The target is a virulence protein from Rhizobiaceae.

Target sequence: MTAEVSPPQVSQADTSSRRKSAEKKSRKAAPDIGRPIAKRQKQQVIGKRSEEGKIQVFLSAALPARGISKSFERLCRQYAPAKSLQMILRRALDDYEVLLENGDLDNLPETYTEAVAPEVCGIIQTSRIMPLRLIERARAHFDPLGFESDRAFGRKLASAALAIFFEIQAQHQ

Starting nanobody, numbered sequentially along the chain: QLQLVESGGGLVQAGGSMRLSCAASMNIYFYRMGWHRQAPGKQRELVAKIFLQNTDYADSVKGRFTISRDNTKNTVYLQMNSLKVEDTAVYYCAANLWREPAWYWGQGTQVTVSS

Structure prediction before any mutation:
Amino acid sequence: MTAEVSPPQVSQADTSSRRKSAEKKSRKAAPDIGRPIAKRQKQQVIGKRSEEGKIQVFLSAALPARGISKSFERLCRQYAPAKSLQMILRRALDDYEVLLENGDLDNLPETYTEAVAPEVCGIIQTSRIMPLRLIERARAHFDPLGFESDRAFGRKLASAALAIFFEIQAQHQ
Amino acid sequence: QLQLVESGGGLVQAGGSMRLSCAASMNIYFYRMGWHRQAPGKQRELVAKIFLQNTDYADSVKGRFTISRDNTKNTVYLQMNSLKVEDTAVYYCAANLWREPAWYWGQGTQVTVSS
């Protein structure tokens, strides 16, 4: 599933959206496609409802700066940086789902220091199938007014998951 | 490394109340925290635990004991009400960083309930 998908930079302006409704309605996948604006809906839900109550979320994240994660630096000795960050992000998102289910997200880190001059593989893009109820909780936290596009939301979600993973790792050291 | 220091134990009459505190040397948000106790001649047993918004209790203390935490003070509490003589034990604070196997323990505080 994860395989990369199309590159996103095309046109998701303020995007996506959603029109957001000021109130967070669950965007139930049921009619997954309510009636979104053409472009935004395009990346919304593709595998959609194949697993009940889950949706595909598109995510992006920047490489961390040197010194932020020993695990990332160690993986980079064996794998390309983008692959290394994808491996960490998978585990970070597993942990973040536990926090969405059971935690209070206030006052946790949501960003980390990014590498200064990222190259072509300085931003990873990936996707993940996640329970809709957890995505609704994440939206309520990151975008309570409903103004963020799906792409901006996915970047915030991935960044927060990684920031927390790096924070826990720093506490262990 | 995490250090835990318990306080608040002592002598109390049956039916009374007592609150134990466990001060941690660093932020405990990502730690599973708990209280265990060991009565003379018995094995140490879990009394209560807390992680994130979830709490759980041994059956013998449900309804009488409450675990809570204050992340701004890095402290976990055990409020013990309706104490019974069989609650007499050394109470230990324990912690485990999420996803890691190692447990950290305090040195314990004695609670003695007299009839």
């Amino acid at each position: 599933m994860t395989a990369e998908v199309s590159p996103p930079q095309v046109s998701q302006a303020d995007t996506s959206s959603r029109r957001k409704s000021a109130e967070k309605k669950s965007r139930k996948a049921a009619p997954d496609i309510g009636r979104p604006i053409a472009k935004r809906q395009k990346q919304q839900v593709i595998g959609k409802r194949s697993e009940e109550g889950k949706i595909q979320v598109f995510l992006s994240a920047a490489l961390p700066a040197r010194g932020i994660s020993k695990s990332f630096e160690r993986l980079c000795r064996q794998y390309a940086p983008a692959k290394s960050l994808q491996m960490i992000l998978r585990r970070a998102l597993d942990d973040y789902e536990v926090l969405l289910e059971n935690g209070d997200l206030d006052n946790l880190p949501e960003t980390y220091t990014e590498a200064v001059a990222p190259e072509v593989c300085g931003i990873i893009q990936t996707s993940r199938i996640m329970p809709l109820r957890l995505i609704e909780r994440a939206r309520a936290h990151f975008d309570p007014l409903g103004f963020e596009s799906d792409r901006a939301f996915g970047r915030k979600l991935a960044s927060a998951a990684l920031a927390i993973f790096f924070e826990i790792q720093a506490q262990h050291q | 490394q995490l250090q835990l220091v318990e306080s608040g134990g002592g002598l109390v009459q049956a039916g009374g109340s007592m609150r134990l505190s466990c001060a941690a040397s660093m932020n405990i948000y990502f730690y599973r925290m708990g209280w265990h106790r060991q009565a003379p001649g018995k094995q140490r047993e879990l009394v209560a635990k807390i992680f994130l918004q979830n709490t759980d209790y041994a059956d013998s203390v449900k309804g009488r004991f409450t675990i809570s935490r204050d992340n701004t003070k890095n402290t976990v509490y055990l409020q013990m009400n309706s104490l019974k003589v069989e609650d007499t034990a050394v109470y230990y604070c324990a912690a485990n960083l999420w996803r890691e196997p190692a447990w950290y323990w305090g040195q314990g505080t004695q609670v003695t309930v007299s009839s």

Every structure and every effect on binding described here comes from a prediction model and its scoring of the interface, not from measurement.

The first variant carries Trp98Tyr in the nanobody's CDR3, and it is far inferior to the starting design by the score. The tryptophan lies against the target's Asp95, Val98, Leu99 and Ile168, bridging two helical stretches. With tyrosine, the model finds no convincing way to place the binder. The smaller, more polar ring probably cannot cover this mostly hydrophobic patch.

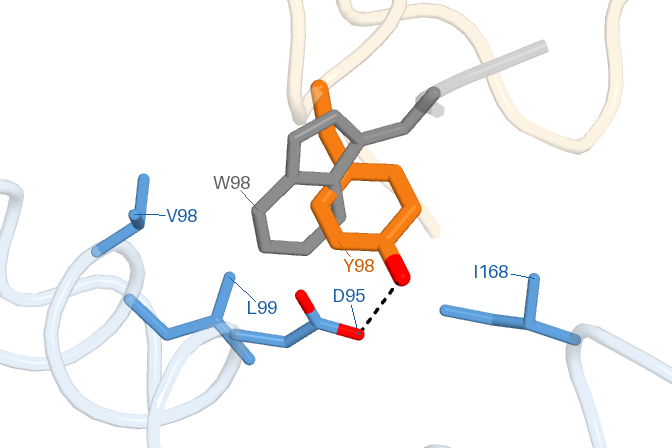
Trp98Tyr, with the old side chain in gray, the new one in orange, and target residues Asp95, Val98, Leu99 and Ile168 in blue. Only one of the repeated predictions is pictured each time, with dashes for its possible hydrogen bonds; only those that persist from model to model count as bonds in the text.

Asn54Tyr, in CDR2, also scores as far inferior to the start. The asparagine rests against the target's Asn102 and forms a hydrogen bond with it, whereas the variant has no reliable predicted pose. A bulky ring may be too much for a spot occupied by a short polar side chain.

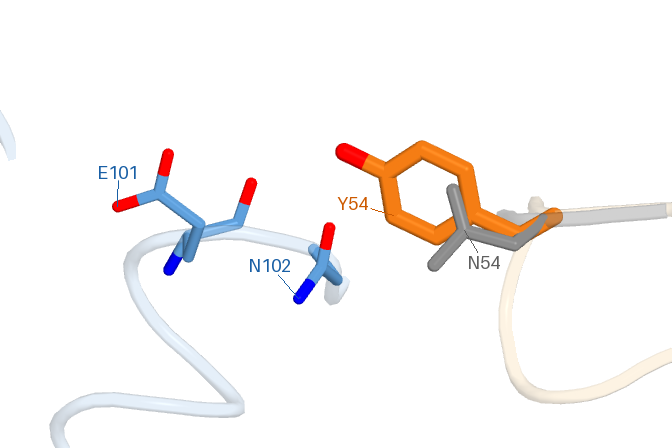
Asn54Tyr laid onto the earlier design's pose, beside target Glu101 and Asn102.

In CDR1, Phe30Tyr gives a design far inferior to the start by the score. The phenylalanine sits among the target's Leu108, Ile164 and Ile168, and the mutation leaves the binder's placement uncertain. Tyrosine adds only a hydroxyl, but burying that polar group among three hydrocarbon side chains is likely to be costly.

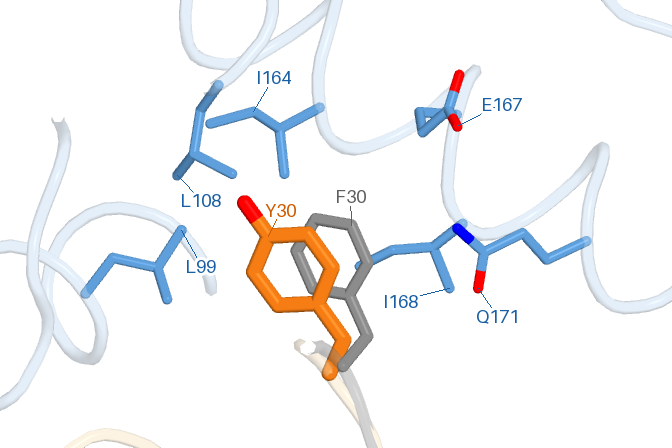
Phe30Tyr laid onto the earlier pose, with target residues including Leu108, Ile164 and Ile168.

Next comes Gln53Tyr in CDR2, which the score rates far inferior to the start. The glutamine touches the target's Asn102 and Gly103, and its backbone hydrogen-bonds to the backbone of that asparagine. No dependable complex emerges with tyrosine, so there are no new contacts to explain the loss.

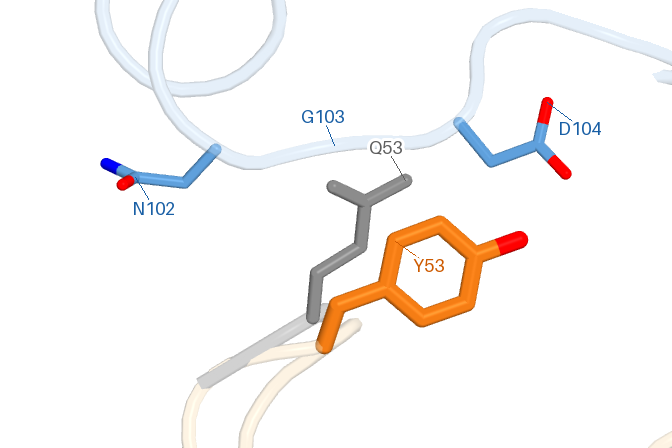
Gln53Tyr laid onto the earlier pose, near target Asn102, Gly103 and Asp104.

With Arg99Trp in CDR3, the design is again far inferior to the start. The arginine forms a salt bridge with the target's Asp95, which a neutral tryptophan cannot do. The model no longer settles on a pose, plausibly because that charge pair helps position the loop.

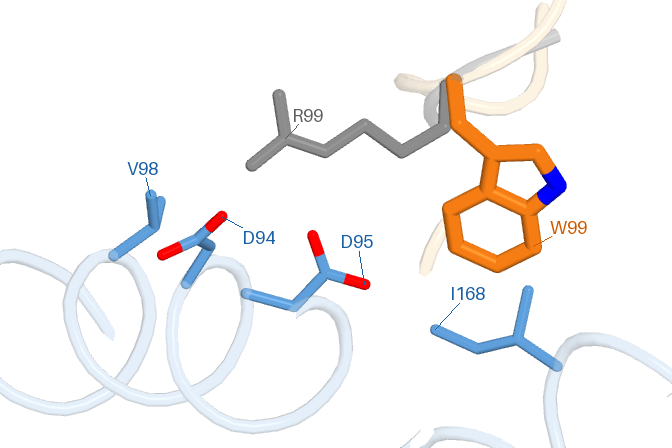
Arg99Trp laid onto the earlier pose, with target Asp94, Asp95, Val98 and Ile168.

One residue along, Glu100Tyr is superior to the start by the score. Glutamate touches only the target's His172, while tyrosine reaches both His172 and Ile168. The ring seems to extend the hydrophobic contact along this helix, at the apparently small price of a contact between the binder's Leu52 and the target's Gly103. This variant becomes the working design, on which further mutations are made.

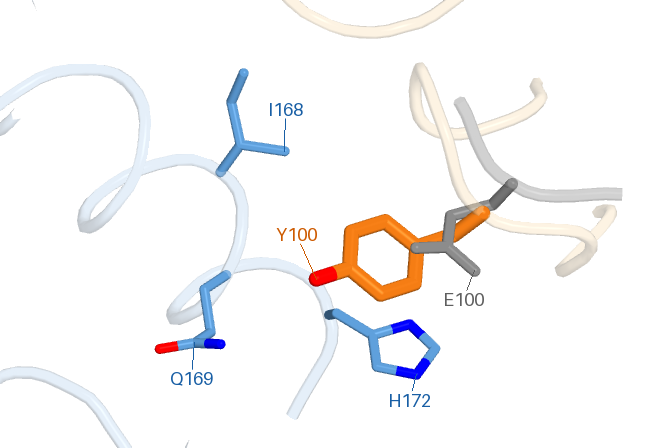
Glu100Tyr beside target Ile168, Gln169 and His172.

Tyr100Arg scores about level with the working design. The binder adopts a different pose, in which position 100 leaves the target's Ile168 and His172 for a salt bridge with its Asp104 and a hydrogen bond to the backbone of its Asp106. The tie therefore compares two different arrangements, and does not show that arginine can do the job of the ring. Tyrosine stays.

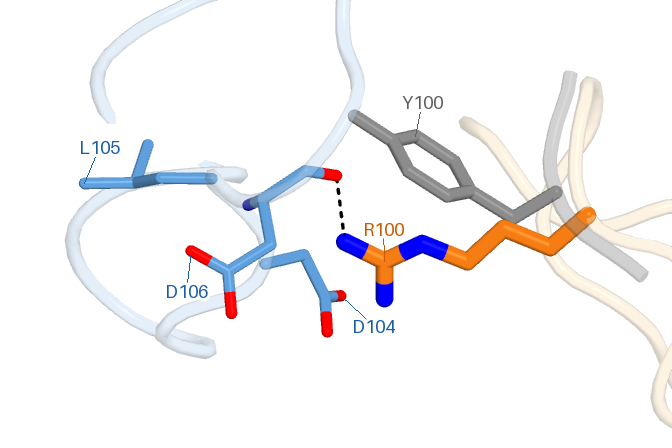
Tyr100Arg near target Asp104, Leu105 and Asp106, with the old binder laid onto the new pose.

A larger aromatic at the same position, Tyr100Trp, is inferior by the score. The pose shifts, and tryptophan keeps the contact with the target's His172 but loses the one with Ile168. Reaching both residues appears to matter more than ring size, and the working design keeps its tyrosine.

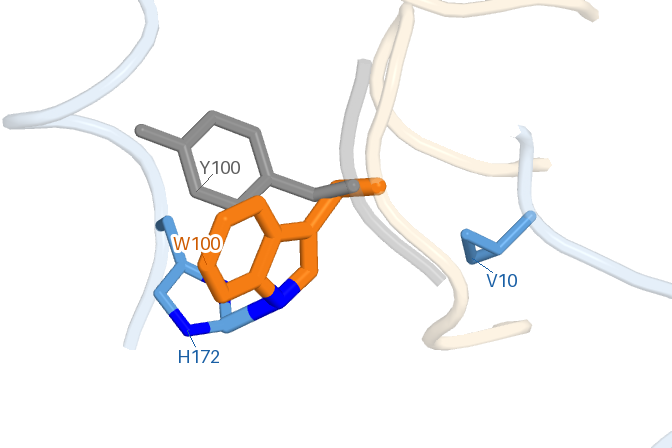
Tyr100Trp with target Val10 and His172, the old binder laid onto the new pose.

Back in CDR2, Gln53Lys proves superior to the working design. Lysine makes the same contacts as glutamine, lying against the target's Asn102 and sharing a backbone hydrogen bond with it. As the pose shifts, the binder's Leu52 regains the target's Gly103, while the binder's Asn54 loses its hydrogen bond to target Asn102. This trade does not clearly explain the gain. Lys53 is carried forward alongside Tyr100.

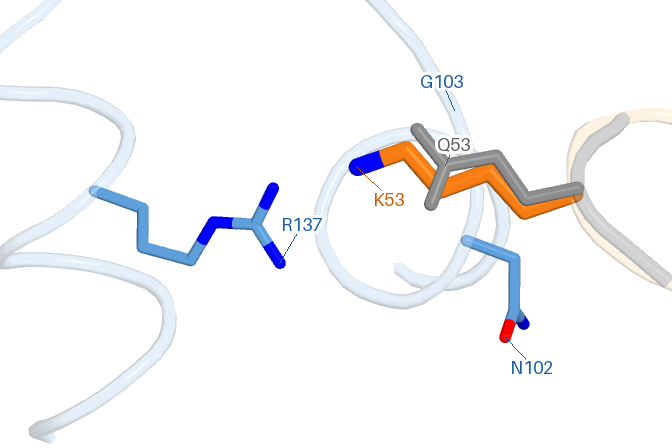
Gln53Lys with target Asn102, Gly103 and Arg137, the old binder laid onto the new pose.

Tyr100Arg, now made with Lys53 in place, is far inferior by the score. In this working design the tyrosine covers the target's Ile168, Gln169 and His172, of which arginine retains only His172. The pose shifts, and the binder's Leu97 also loses touch with the target's Gln171. This time no new salt bridge appears to offset the lost packing.

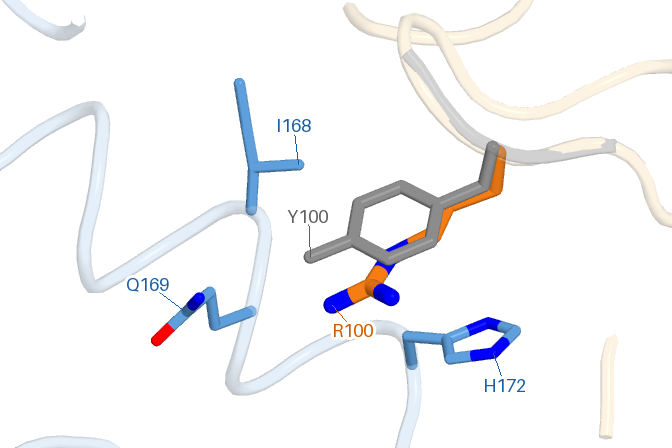
Tyr100Arg beside target Ile168, Gln169 and His172.

The score puts Leu97Ile, in CDR3, far below the working design. Both isomers touch the target's Ile168, Gln171 and His172, and in the shifted pose the binder's Arg99 even gains packing against target Asp95. The contacts do not account for so large a drop. One possibility is that isoleucine, which branches next to the backbone, suits the shape of the loop less well.

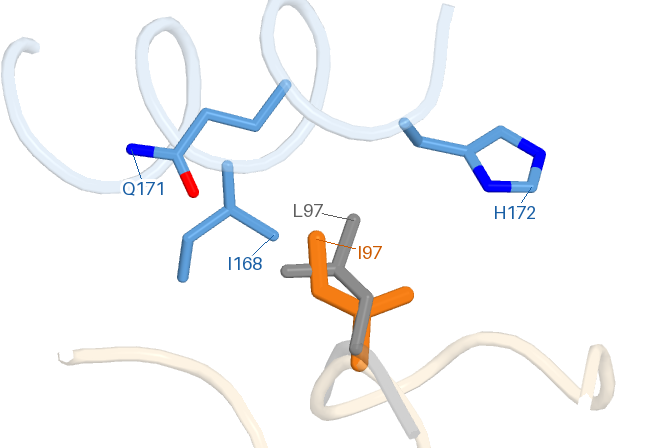
Leu97Ile against target Ile168, Gln171 and His172.

Lys53Tyr comes out inferior to the working design. The pose shifts, but tyrosine preserves both the backbone hydrogen bond and the packing with the target's Asn102, and adds contacts with its Gly103 and Asp104. Touching more of the target is evidently not enough. Tyrosine has now lost to both glutamine and lysine here, which suggests that this target loop prefers a flexible, polar neighbor.

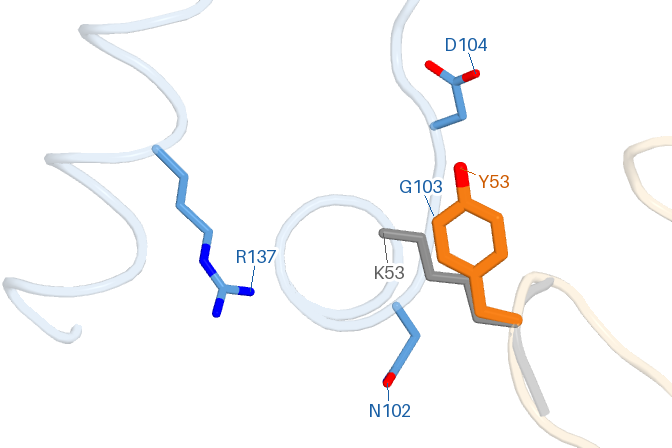
Lys53Tyr with target Asn102, Gly103, Asp104 and Arg137.

At the adjacent position, Leu52Tyr is far inferior by the score. Leucine fits against the target's Leu99, Asn102 and Gly103, where a helix gives way to a loop. The tyrosine variant cannot be placed with confidence, perhaps because this corner has no room for a long, rigid side chain.

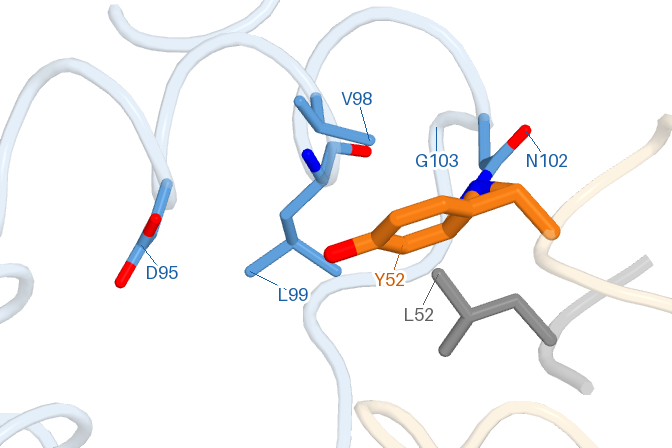
Leu52Tyr with target residues including Leu99, Asn102 and Gly103.

Tyr29Glu, in CDR1, likewise scores as far inferior. The tyrosine leans on the target's Leu99 and Leu108 and hydrogen-bonds to the backbone of its Asp104. With glutamate, the predicted complex becomes unreliable. The mutation removes a ring from beside two leucines and would bring a negative charge toward an acidic loop, and either could contribute.

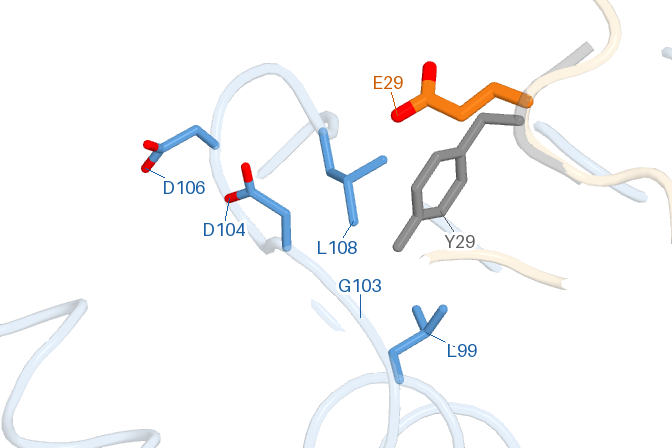
Tyr29Glu with target Leu99, Gly103, Asp104, Asp106 and Leu108.

Ala102Glu, in CDR3, is superior by the score. Alanine has no consistent contact with the target, whereas the longer glutamate reaches the target's His172 and forms a hydrogen bond. That bond is a plausible source of the gain, though the pose also shifts, bringing the binder's Asn54 against target Asn102 and the binder's Arg99 against target Arg91. Glu102 joins Lys53 and Tyr100 in the working design.

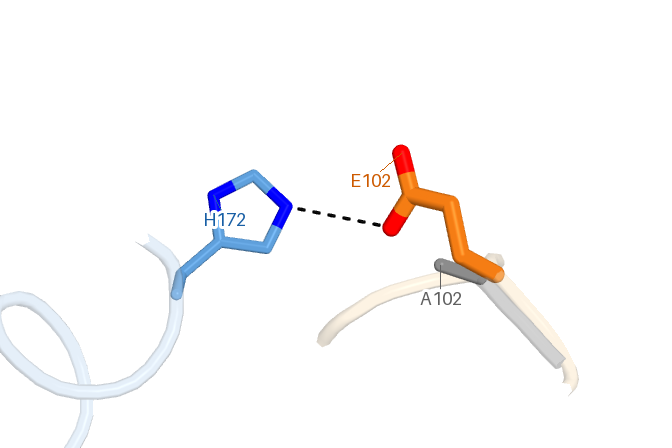
Ala102Glu and target His172, with the old binder laid onto the new pose.

Asn54Asp leaves the score essentially unchanged. Aspartate is nearly the same shape as asparagine and rests against the target's Asn102 as well, while a shift in pose separates the binder's Arg99 from target Arg91. Taken with the earlier tyrosine result, this suggests that size matters more than charge here. The working design retains Asn54.

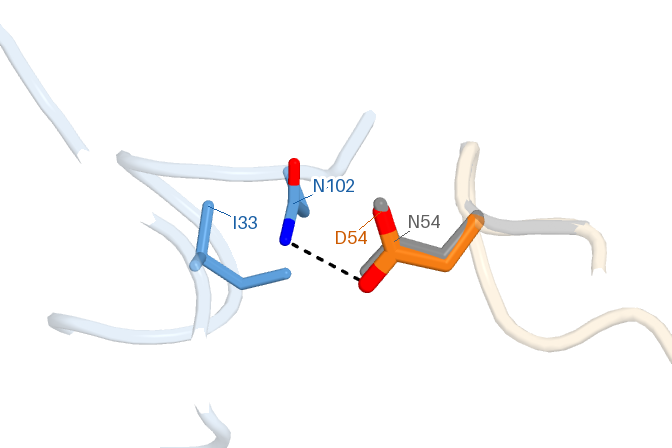
Asn54Asp with target Ile33 and Asn102, the old binder laid onto the new pose.

On the design that includes Glu102, Tyr100Arg is far inferior by the score. Arginine touches the target's His172 and hydrogen-bonds to it, but gives up the tyrosine's contact with Ile168. Meanwhile, the binder's Glu102 loses its own bond to that histidine. The variant seems merely to exchange one hydrogen bond for another while sacrificing hydrophobic contact.

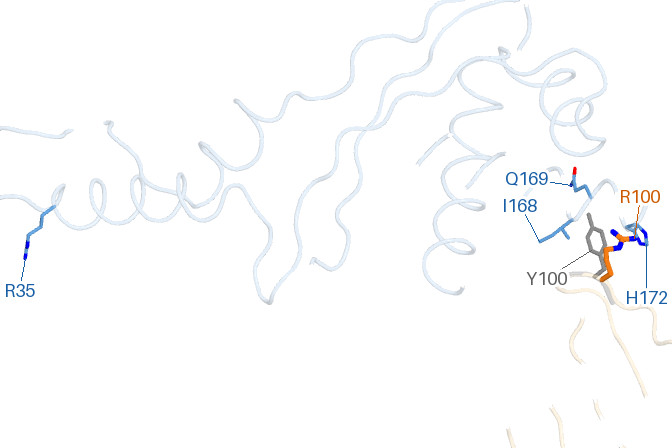
Tyr100Arg with target Arg35, Ile168, Gln169 and His172.

Trp98His scores as far inferior to the working design. Where tryptophan spans the target's Asp95, Val98, Leu99 and Ile168, histidine only grazes Asp95 and Ile168. The shifted pose adds contacts from the binder's Lys53 to target Gly103 and from its Arg99 to target Phe165, but these do not compensate. As with tyrosine, a smaller and more polar ring appears unable to fill the site.

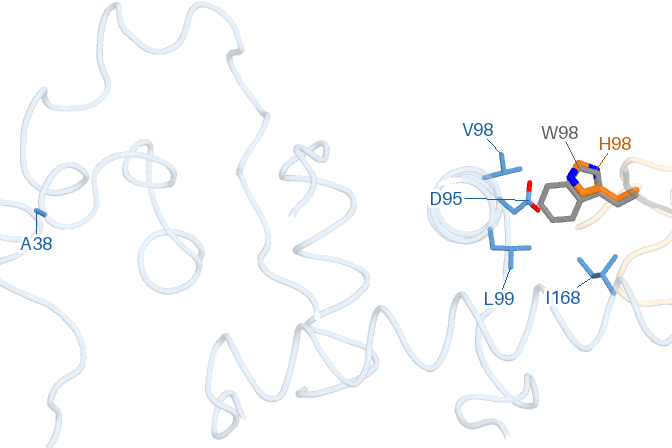
Trp98His with target Ala38, Asp95, Val98, Leu99 and Ile168.

The best design of the series carries Gln53Lys + Glu100Tyr + Ala102Glu. It is far superior to the start by the score, and its interface is predicted with confidence.

Final sequence: QLQLVESGGGLVQAGGSMRLSCAASMNIYFYRMGWHRQAPGKQRELVAKIFLKNTDYADSVKGRFTISRDNTKNTVYLQMNSLKVEDTAVYYCAANLWRYPEWYWGQGTQVTVSS

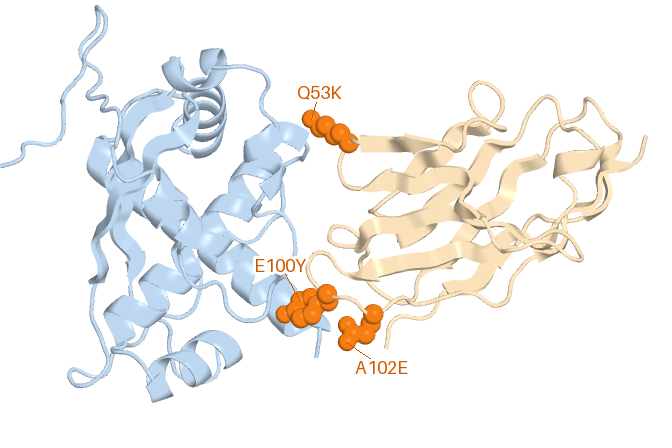
The final complex, with the target in pale blue, the binder in pale orange and the side chains that differ from the start as orange spheres.

Against this target, the predictions favor a binder with a closely fitted hydrophobic core. The binder's Trp98 supplies a large ring across the target's Val98, Leu99 and Ile168, and its Phe30 a nonpolar ring among Leu108, Ile164 and Ile168. Around them, the nanobody does best with leucines at 52 and 97 and with Tyr29, which combines packing with a hydrogen bond. Tyrosine is also preferred at binder position 100, where it reaches both Ile168 and His172 of the target.

The favored polar contacts pair the binder's Arg99 with target Asp95 and the binder's Glu102 with target His172. Beside the target's Asn102, the predictions prefer lysine at binder position 53, with its backbone hydrogen bond intact, and a short side chain at 54, either asparagine or aspartate.

They disfavor tyrosine at binder positions 52 to 54, smaller rings at 98, glutamate at 29 and tryptophan at 99 or 100. Arginine at 100 manages at best a tie, and only in a different pose. Even conservative changes to the core call for caution, since one extra hydroxyl at position 30 or a moved methyl group at 97 is enough to weaken predicted binding sharply.